# Editing a minibinder against a BrnT family toxin

The target is a bacterial BrnT family toxin: MSVPTTPEFEWDATKARENLKKHGVAFEEALTVFADPLARIFDDPDHSENEQRELIVGHSAQQRLLVVSFTERQPRTRIISAREATTLERRDYEENGPKTTA

The starting minibinder is: SNSNRKNETPEEKLLRFNQKFIANSLSFASELLERFRSLPDAEDYTEQMEFLEEFISYLKEVRKDIENASVAQKRKMQEMYELAVELSKLIQ

Predicted starting complex, target first:
């Protein structure tokens, strides 16, 4: 490729294939959650001491509510896993979001 | 560079990620457009190249005022990105 080469996002190709098989979510779709202006970001409760993992919860380009695990590894954001939100997580998202609608 | 973000509000952090998505999408779409233009049969992909030009223009428009971009504008950006990903499969 002959253009500036580093996308802002990265992932392990093997984990992306495993995630698609396991959860039905491609990391290309998961990446679109980072465009959602209504997404919410949380600390991942299963942190490792050497890597702070976070969760972003929001709607993808396919209009699915996803939970995407990531870590920031300069200069890129690394996607670790992605899945659809559970029914409980969707309910919490809808009831406790930063929405400004009355 | 931008490694120190300890004073970032949740809203500022999300905005930064929206900006990262735009930067990533601009790079992807620009590279993809150039790949189509370089094909010996580029004329067969005129509509795809026109779409990518529109996507690039739209990304730049949203970037100019990302703080005030509407949900609909950002959703359209998401949708155009996914279509660009599908287009990239035509030349693999």
């Amino acid at each position: 490729m002959s253009v500036p080469t580093t996308p802002e996002f990265e992932w392990d190709a093997t984990k992306a294939r495993e995630n698609l098989k396991k959860h039905g979510v491609a990391f290309e779709e998961a990446l679109t959650v980072f465009a959602d202006p209504l997404a919410r970001i949380f600390d991942d409760p299963d942190h490792s001491e050497n890597e702070q993992r976070e969760l972003i919860v929001g709607h993808s380009a396919q209009q699915r509510l996803l939970v995407v695990s990531f870590t920031e590894r300069q200069p890129r954001t690394r996607i670790i896993s992605a899945r659809e939100a559970t029914t409980l997580e969707r309910r919490d998202y809808e009831e406790n979001g930063p929405k400004t609608t009355a | 560079s931008n490694s120190n973000r300890k004073n970032e509000t949740p809203e500022e952090k999300l905005l930064r990620f929206n900006q990262k998505f735009i930067a990533n999408s601009l790079s992807f779409a620009s590279e993809l457009l150039e790949r189509f233009r370089s094909l010996p049969d580029a004329e067969d992909y005129t509509e795809q190249m026109e779409f990518l030009e529109e996507f690039i223009s739209y990304l730049k428009e949203v970037r100019k005022d990302i703080e005030n971009a509407s949900v609909a504008q950002k959703r359209k950006m998401q949708e155009m990105y996914e279509l660009a990903v599908e287009l990239s499969k035509l030349i693999q």

All structures and outcomes here are computed predictions, not laboratory measurements.

## 1. F21→Y and N24→I

On binder helix 1, F21 rests against target L31, T32 and A35, while N24 touches target P7, E8 and F9 and hydrogen-bonds to E8's backbone. Is a candidate with F21→Y and N24→I predicted to bind more tightly than the starting design?

No, predicted binding is far weaker, so the start remains the running best. Y21 keeps the same neighbours, but I24 touches only F9. The lost hydrogen bond or tyrosine's added hydroxyl could be responsible.

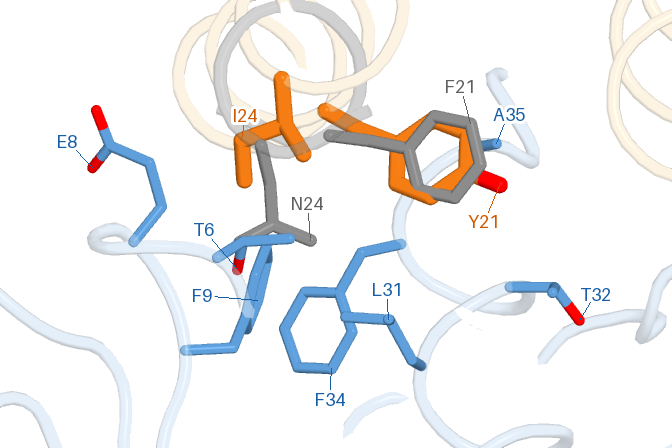
F21→Y and N24→I near target E8, F9 and L31, with old side chains gray, new ones orange and target residues blue. In every panel, a dashed line is a polar contact in that particular model; the description keeps to bonds found in a majority of the models.

## 2. K13→R and V71→L

Binder K13 touches target I41 and forms a salt bridge with E54; V71, on binder helix 3, meets target P37 and L38. Would K13→R and V71→L cost the binder grip?

Yes, its predicted grip loosens. The binder sits differently, with R13 hydrogen-bonding to the backbone of target F34 and D36, and L71 lacking a steady partner. The larger side chains may fit the original arrangement poorly.

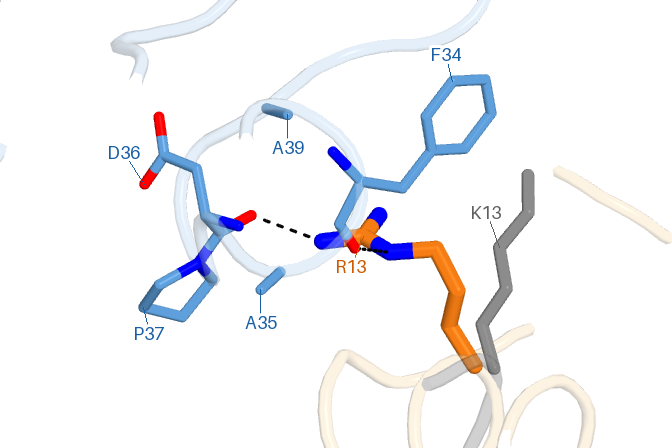
K13→R near target F34 and D36, with the old binder laid onto the new pose.

## 3. K13→E and E82→D

Binder K13 pairs with target E54, and binder E82 touches target A61. Would K13→E and E82→D hurt binding?

Yes, predicted binding weakens sharply, and no reliable bound arrangement emerges. A negative charge facing E54 plausibly turns attraction into repulsion, though D82 may contribute.

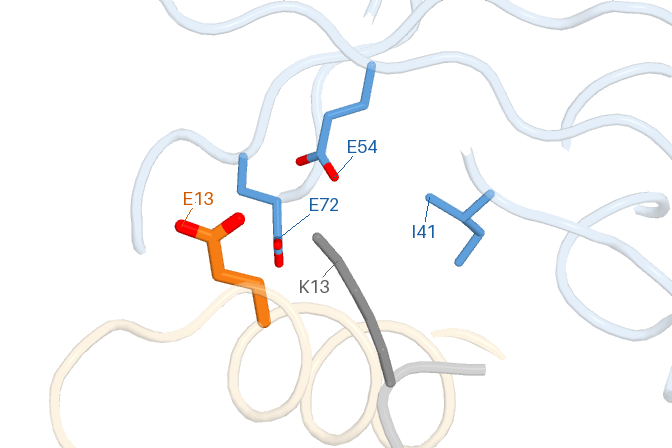
K13→E laid onto the earlier pose beside target I41, E54 and E72.

## 4. F17→Y, F21→V and S27→V

Binder F17 nestles among target F34, I41, F70 and E72. Binder F21 covers target L31, T32 and A35, while S27 has no steady partner. Would F17→Y, F21→V and S27→V strengthen the grip?

No, the modelled grip is much weaker. Y17 adds a hydrogen bond to target E72 and V27 reaches target P7, but V21 trades L31 and T32 for F9 and F34. Binder N18 also loses its backbone-to-backbone bond with F34. Valine may be too short to replace the ring.

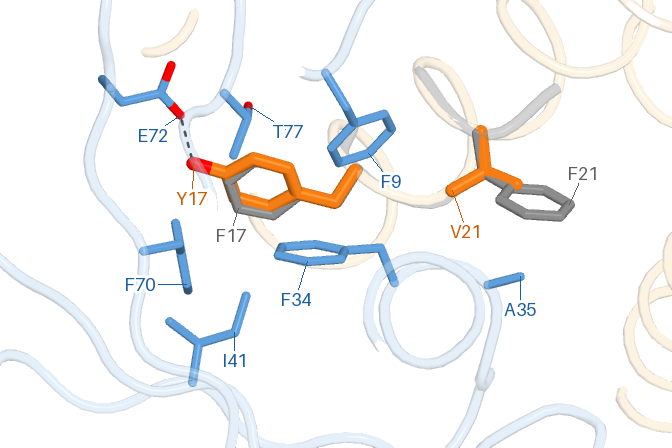
F17→Y and F21→V among target F9, F34, F70 and E72.

## 5. V71→A and K74→R

Binder V71 and K74 both touch target P37, and V71 also reaches L38. With V71→A and K74→R, does the binder become less sticky?

No, it is predicted to be about equally sticky, and the edits are not kept. A71 only grazes P37, while R74 maintains its contact, suggesting some tolerance here.

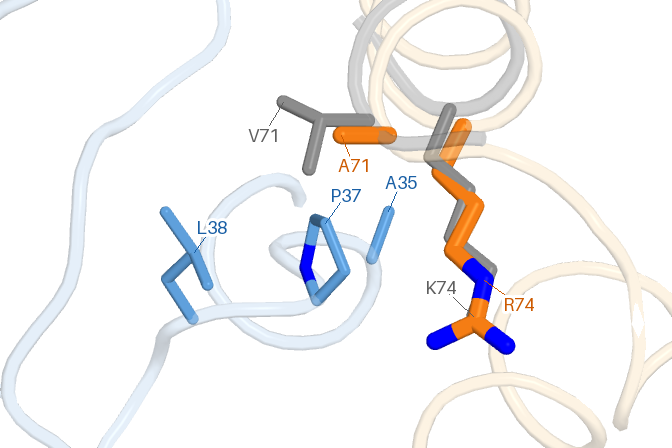
V71→A and K74→R beside target A35, P37 and L38.

## 6. F21→L, K74→L and M77→Y

Binder F21 covers the patch around target L31, K74 meets target P37, and M77 brushes target A35. Do F21→L, K74→L and M77→Y give tighter binding than the running best?

No, computed binding is far weaker. The candidate cannot be placed reliably, so contacts cannot explain the loss.

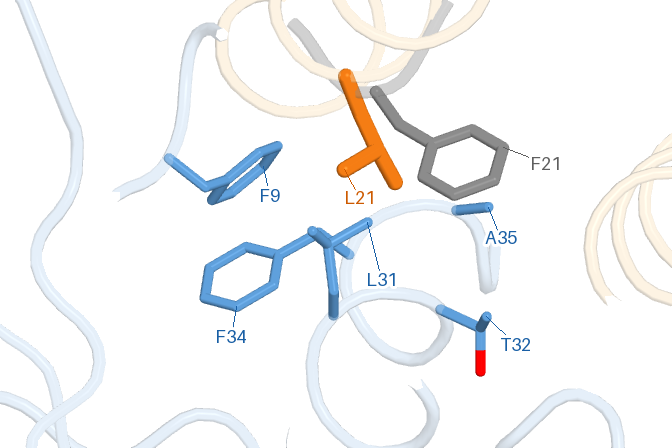
F21→L laid onto the earlier pose near target L31, T32 and A35.

## 7. K13→M, K20→T and E79→K

Binder K13 and K20 form salt bridges with target E54 and E8 respectively; binder E79 skims target A61 and Q63. Would a candidate with K13→M, K20→T and E79→K lose grip?

Yes, its predicted grip loosens greatly, leaving its placement uncertain. Removing both lysines probably suits this acidic surface poorly.

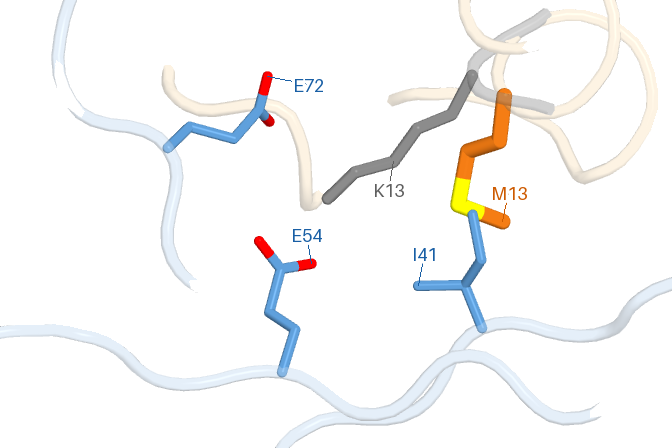
K13→M overlaid on the earlier pose near target I41, E54 and E72.

## 8. F21→H and E31→W

Binder F21 lies against target L31, T32 and A35, whereas binder E31 makes no lasting contact. Would F21→H and E31→W hurt the grip?

Yes, expected binding falls steeply, with no convincing complex. Polar histidine may suit that largely nonpolar patch poorly, but the bulky tryptophan could also interfere.

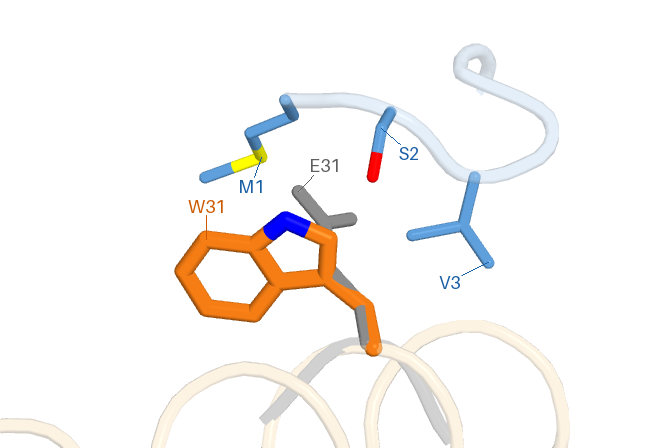
E31→W laid onto the earlier pose beside target M1, S2 and V3.

## 9. R16→K, F21→M and E82→D

Binder R16 forms a salt bridge with target E72, F21 covers target L31, and E82 touches target A61. Would R16→K, F21→M and E82→D strengthen binding?

No, predicted binding is much weaker, and the binder's position is unresolved. Each edit preserves charge or nonpolar character, so shape and reach probably matter too.

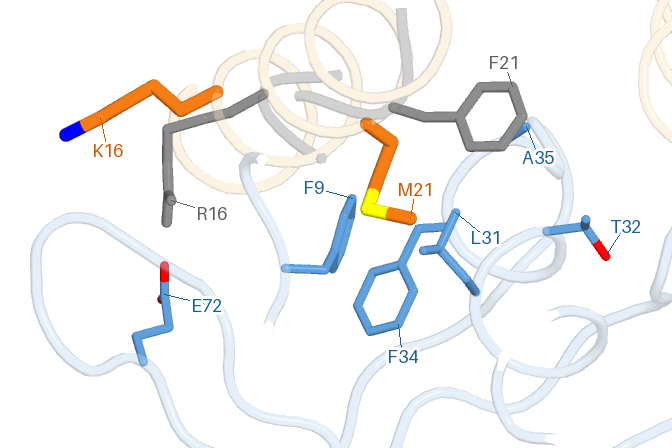
F21→M and R16→K overlaid on the earlier pose near target L31, A35 and E72.

## 10. F17→Y and N24→P

Binder F17 sits among target F34, I41 and F70, and binder N24 bonds to target E8's backbone. Do F17→Y and N24→P make the binder less sticky?

Yes, it is predicted to be far less sticky, with no dependable fit. Proline likely disturbs helix 1, although tyrosine's hydroxyl may also be unwelcome.

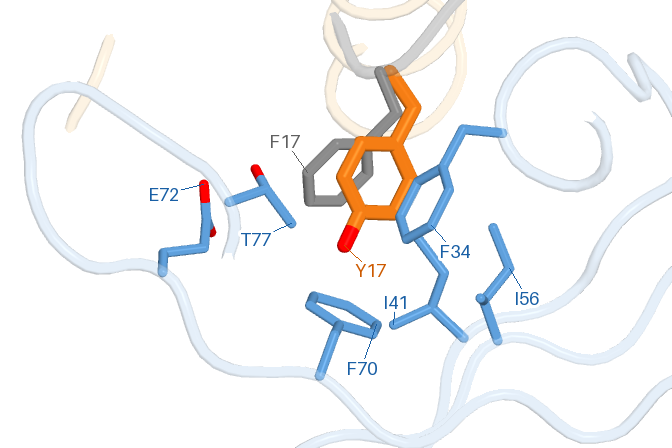
F17→Y laid onto the earlier pose among target F34, I41, F70 and E72.

## 11. L14→D and F21→L

Binder L14 touches target P37 and A39, while F21 meets target L31, T32 and A35. Does a candidate with L14→D and F21→L bind more tightly than the running best?

No, modelled binding is far weaker, and no clear arrangement emerges. Aspartate would put a charge against nonpolar neighbours, perhaps compounding the loss of the ring.

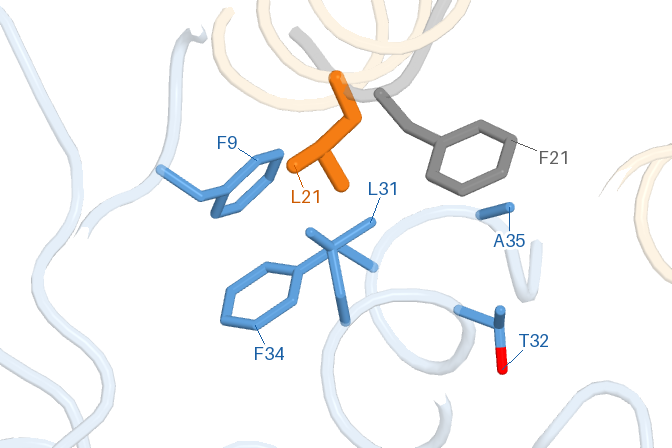
F21→L overlaid on the earlier pose beside target F9, L31 and A35.

## 12. R5→Y and F28→Y

Neither R5, in a binder loop, nor F28, on helix 1, steadily touches the target. Would R5→Y and F28→Y loosen the grip?

No, the predicted grip tightens, and this candidate becomes the running best. Y28 lies against target V3 and P4, while Y5 grazes target Q74. Binder N24 shifts from target P7 to T6, and binder S27 picks up P7. Broader coverage of the target's N-terminal loop may explain the gain.

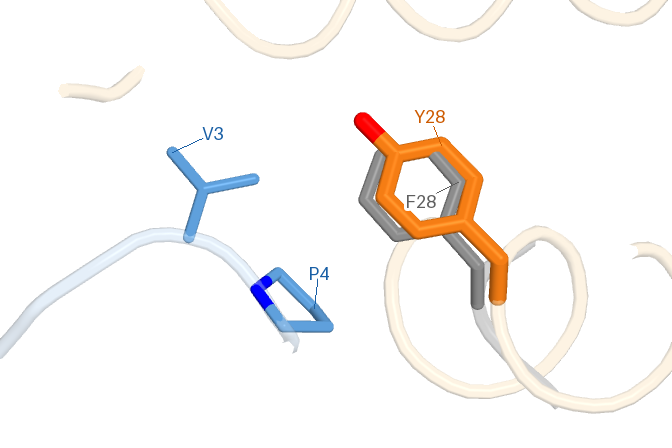
F28→Y beside target V3 and P4.

## 13. S3→A and E31→A

Binder S3, in a loop, has no steady partner, and binder E31 now brushes target P4. Would S3→A and E31→A hurt binding?

Yes, predicted binding weakens. Neither alanine holds the target, and binder Y28 loses target V3. These small contact changes offer no clear explanation.

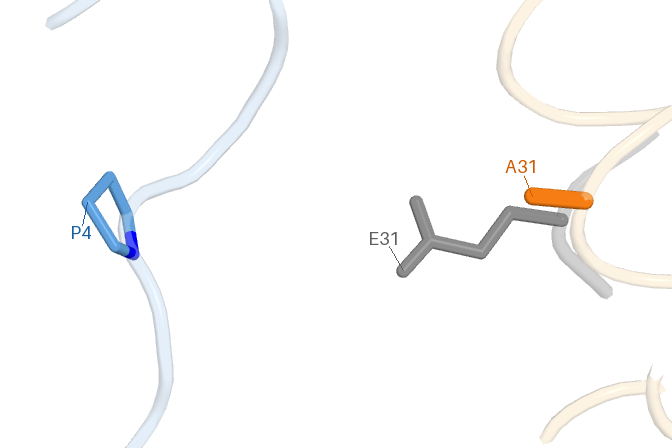
E31→A near target P4.

## 14. N4→D, R75→Y and Y81→F

Binder loop residue N4 makes no lasting contact. On helix 3, R75 forms a salt bridge with target D36, and Y81 touches target L31 and T32. Would N4→D, R75→Y and Y81→F strengthen the grip?

Yes, computed binding strengthens, and all three edits carry forward. Y75 hydrogen-bonds to D36 and rests against both D36 and P37. F81 keeps the same neighbours, D4 stays unengaged, and binder E31 gains hydrogen bonds to target T5. Tyrosine's mix of ring and hydroxyl plausibly suits the D36–P37 loop, though its effect is not isolated.

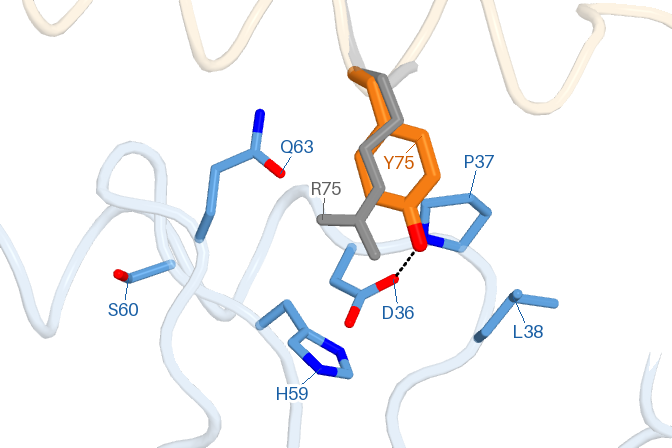
R75→Y beside target D36, P37 and L38.

## 15. N18→Q and E82→M

Binder N18 hydrogen-bonds to target F34's backbone; binder E82 touches target A61 and bonds to Q62. With N18→Q and E82→M, does the binder become less sticky?

No, it is predicted to be stickier and becomes the running best. Both hydrogen bonds go, but Q18 settles against target A35 and P37, and M82 spans target E28, E29, T32 and A61. Closer packing may help, as may removing a negative charge near those glutamates.

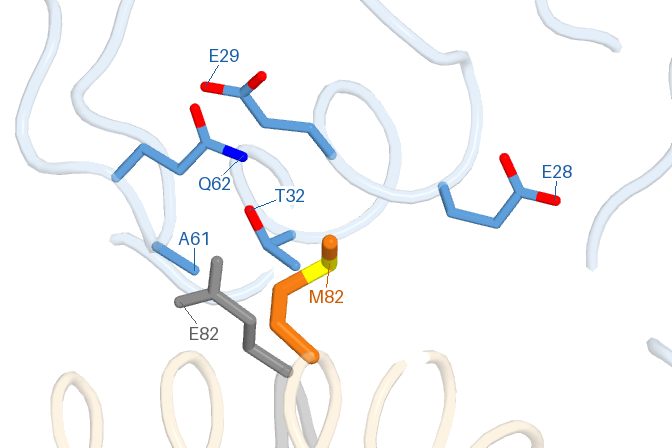
E82→M among target E28, E29, T32, A61 and Q62.

## 16. Q18→K and F21→L

Binder Q18 touches target A35 and P37, and F21 still covers target L31, T32 and A35. Do Q18→K and F21→L give tighter binding than the running best?

No, predicted binding is far weaker. K18 only skims target F34, while L21 gains target F9 and F34 but loses T32. Binder Y75 also lets go of target D36, which pairs with binder K74 instead. The disturbance appears to spread across both helices.

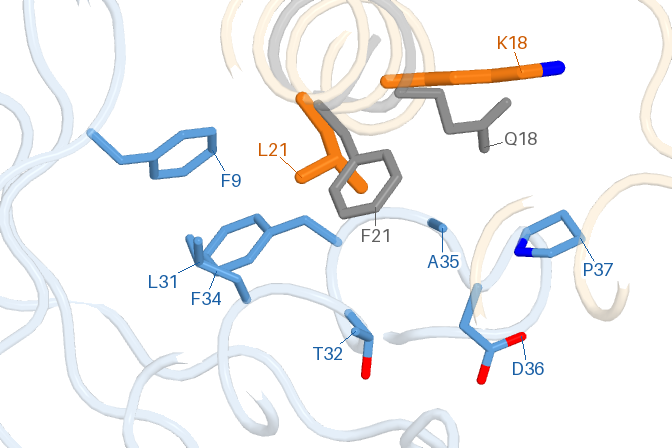
F21→L and Q18→K near target L31, T32, F34 and P37.

## 17. K13→H, E31→D and F81→Y

Binder K13 touches target I41 and pairs with E54 and E72. Binder E31 meets target P4, and F81 meets target L31 and T32. Would K13→H, E31→D and F81→Y cost grip?

No, the predicted grip stays about the same, and the running best stands. H13 keeps I41 without the salt bridges, D31 loses P4, and Y81 keeps both neighbours. Those bridges seem dispensable here, unless the edits offset one another.

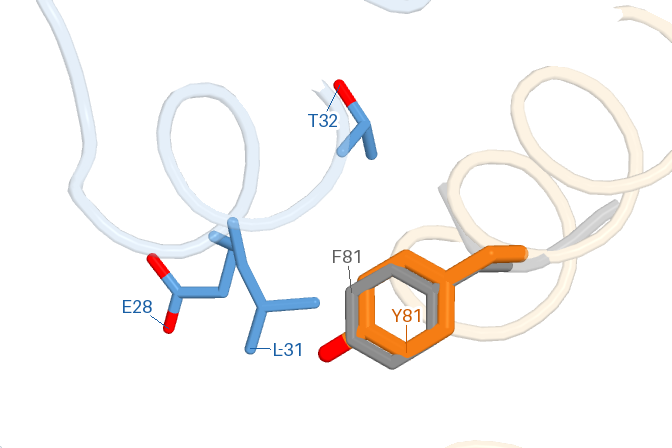
F81→Y beside target E28, L31 and T32.

## What this target wants

Candidate 15 is the overall best, with predicted binding far better than the start. It carries N4→D, R5→Y, N18→Q, F28→Y, R75→Y, Y81→F and E82→M.

Its sequence is: SNSDYKNETPEEKLLRFQQKFIANSLSYASELLERFRSLPDAEDYTEQMEFLEEFISYLKEVRKDIENASVAQKYKMQEMFMLAVELSKLIQ

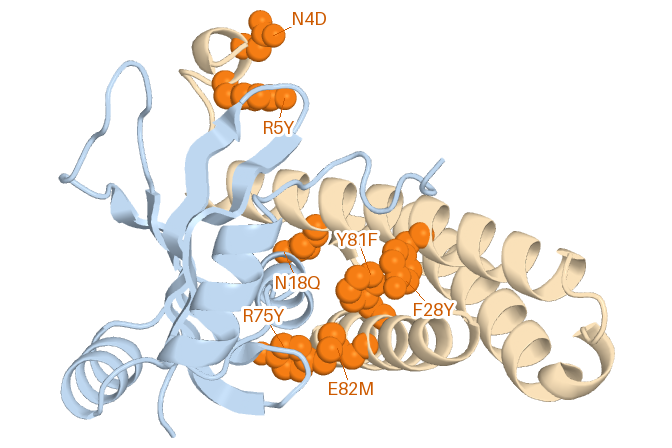
The final complex, with the target pale blue, the binder pale orange and side chains that differ from the start as orange spheres.

On binder helix 1, the predictions favor a nonpolar centre of L14, F17 and F21. Around it, K13, R16 and K20 pair with target glutamates, and N24 bonds to the target backbone. Every candidate replacing F21 fares far worse, although each carries other edits too.

On helix 3, they favor Q78 bonding to the backbone of target T32 and H59, tyrosine at 75, either phenylalanine or tyrosine at 81, and uncharged methionine at 82. Binder Q18 and Y28 also accompany gains, though Y28 is not among the final contacts. Because these gains come from grouped edits, individual credit remains uncertain.

The predictions argue against replacing binder F17 or F21, putting acids at 13 or 14, placing proline at 24, or removing K13 and K20 together.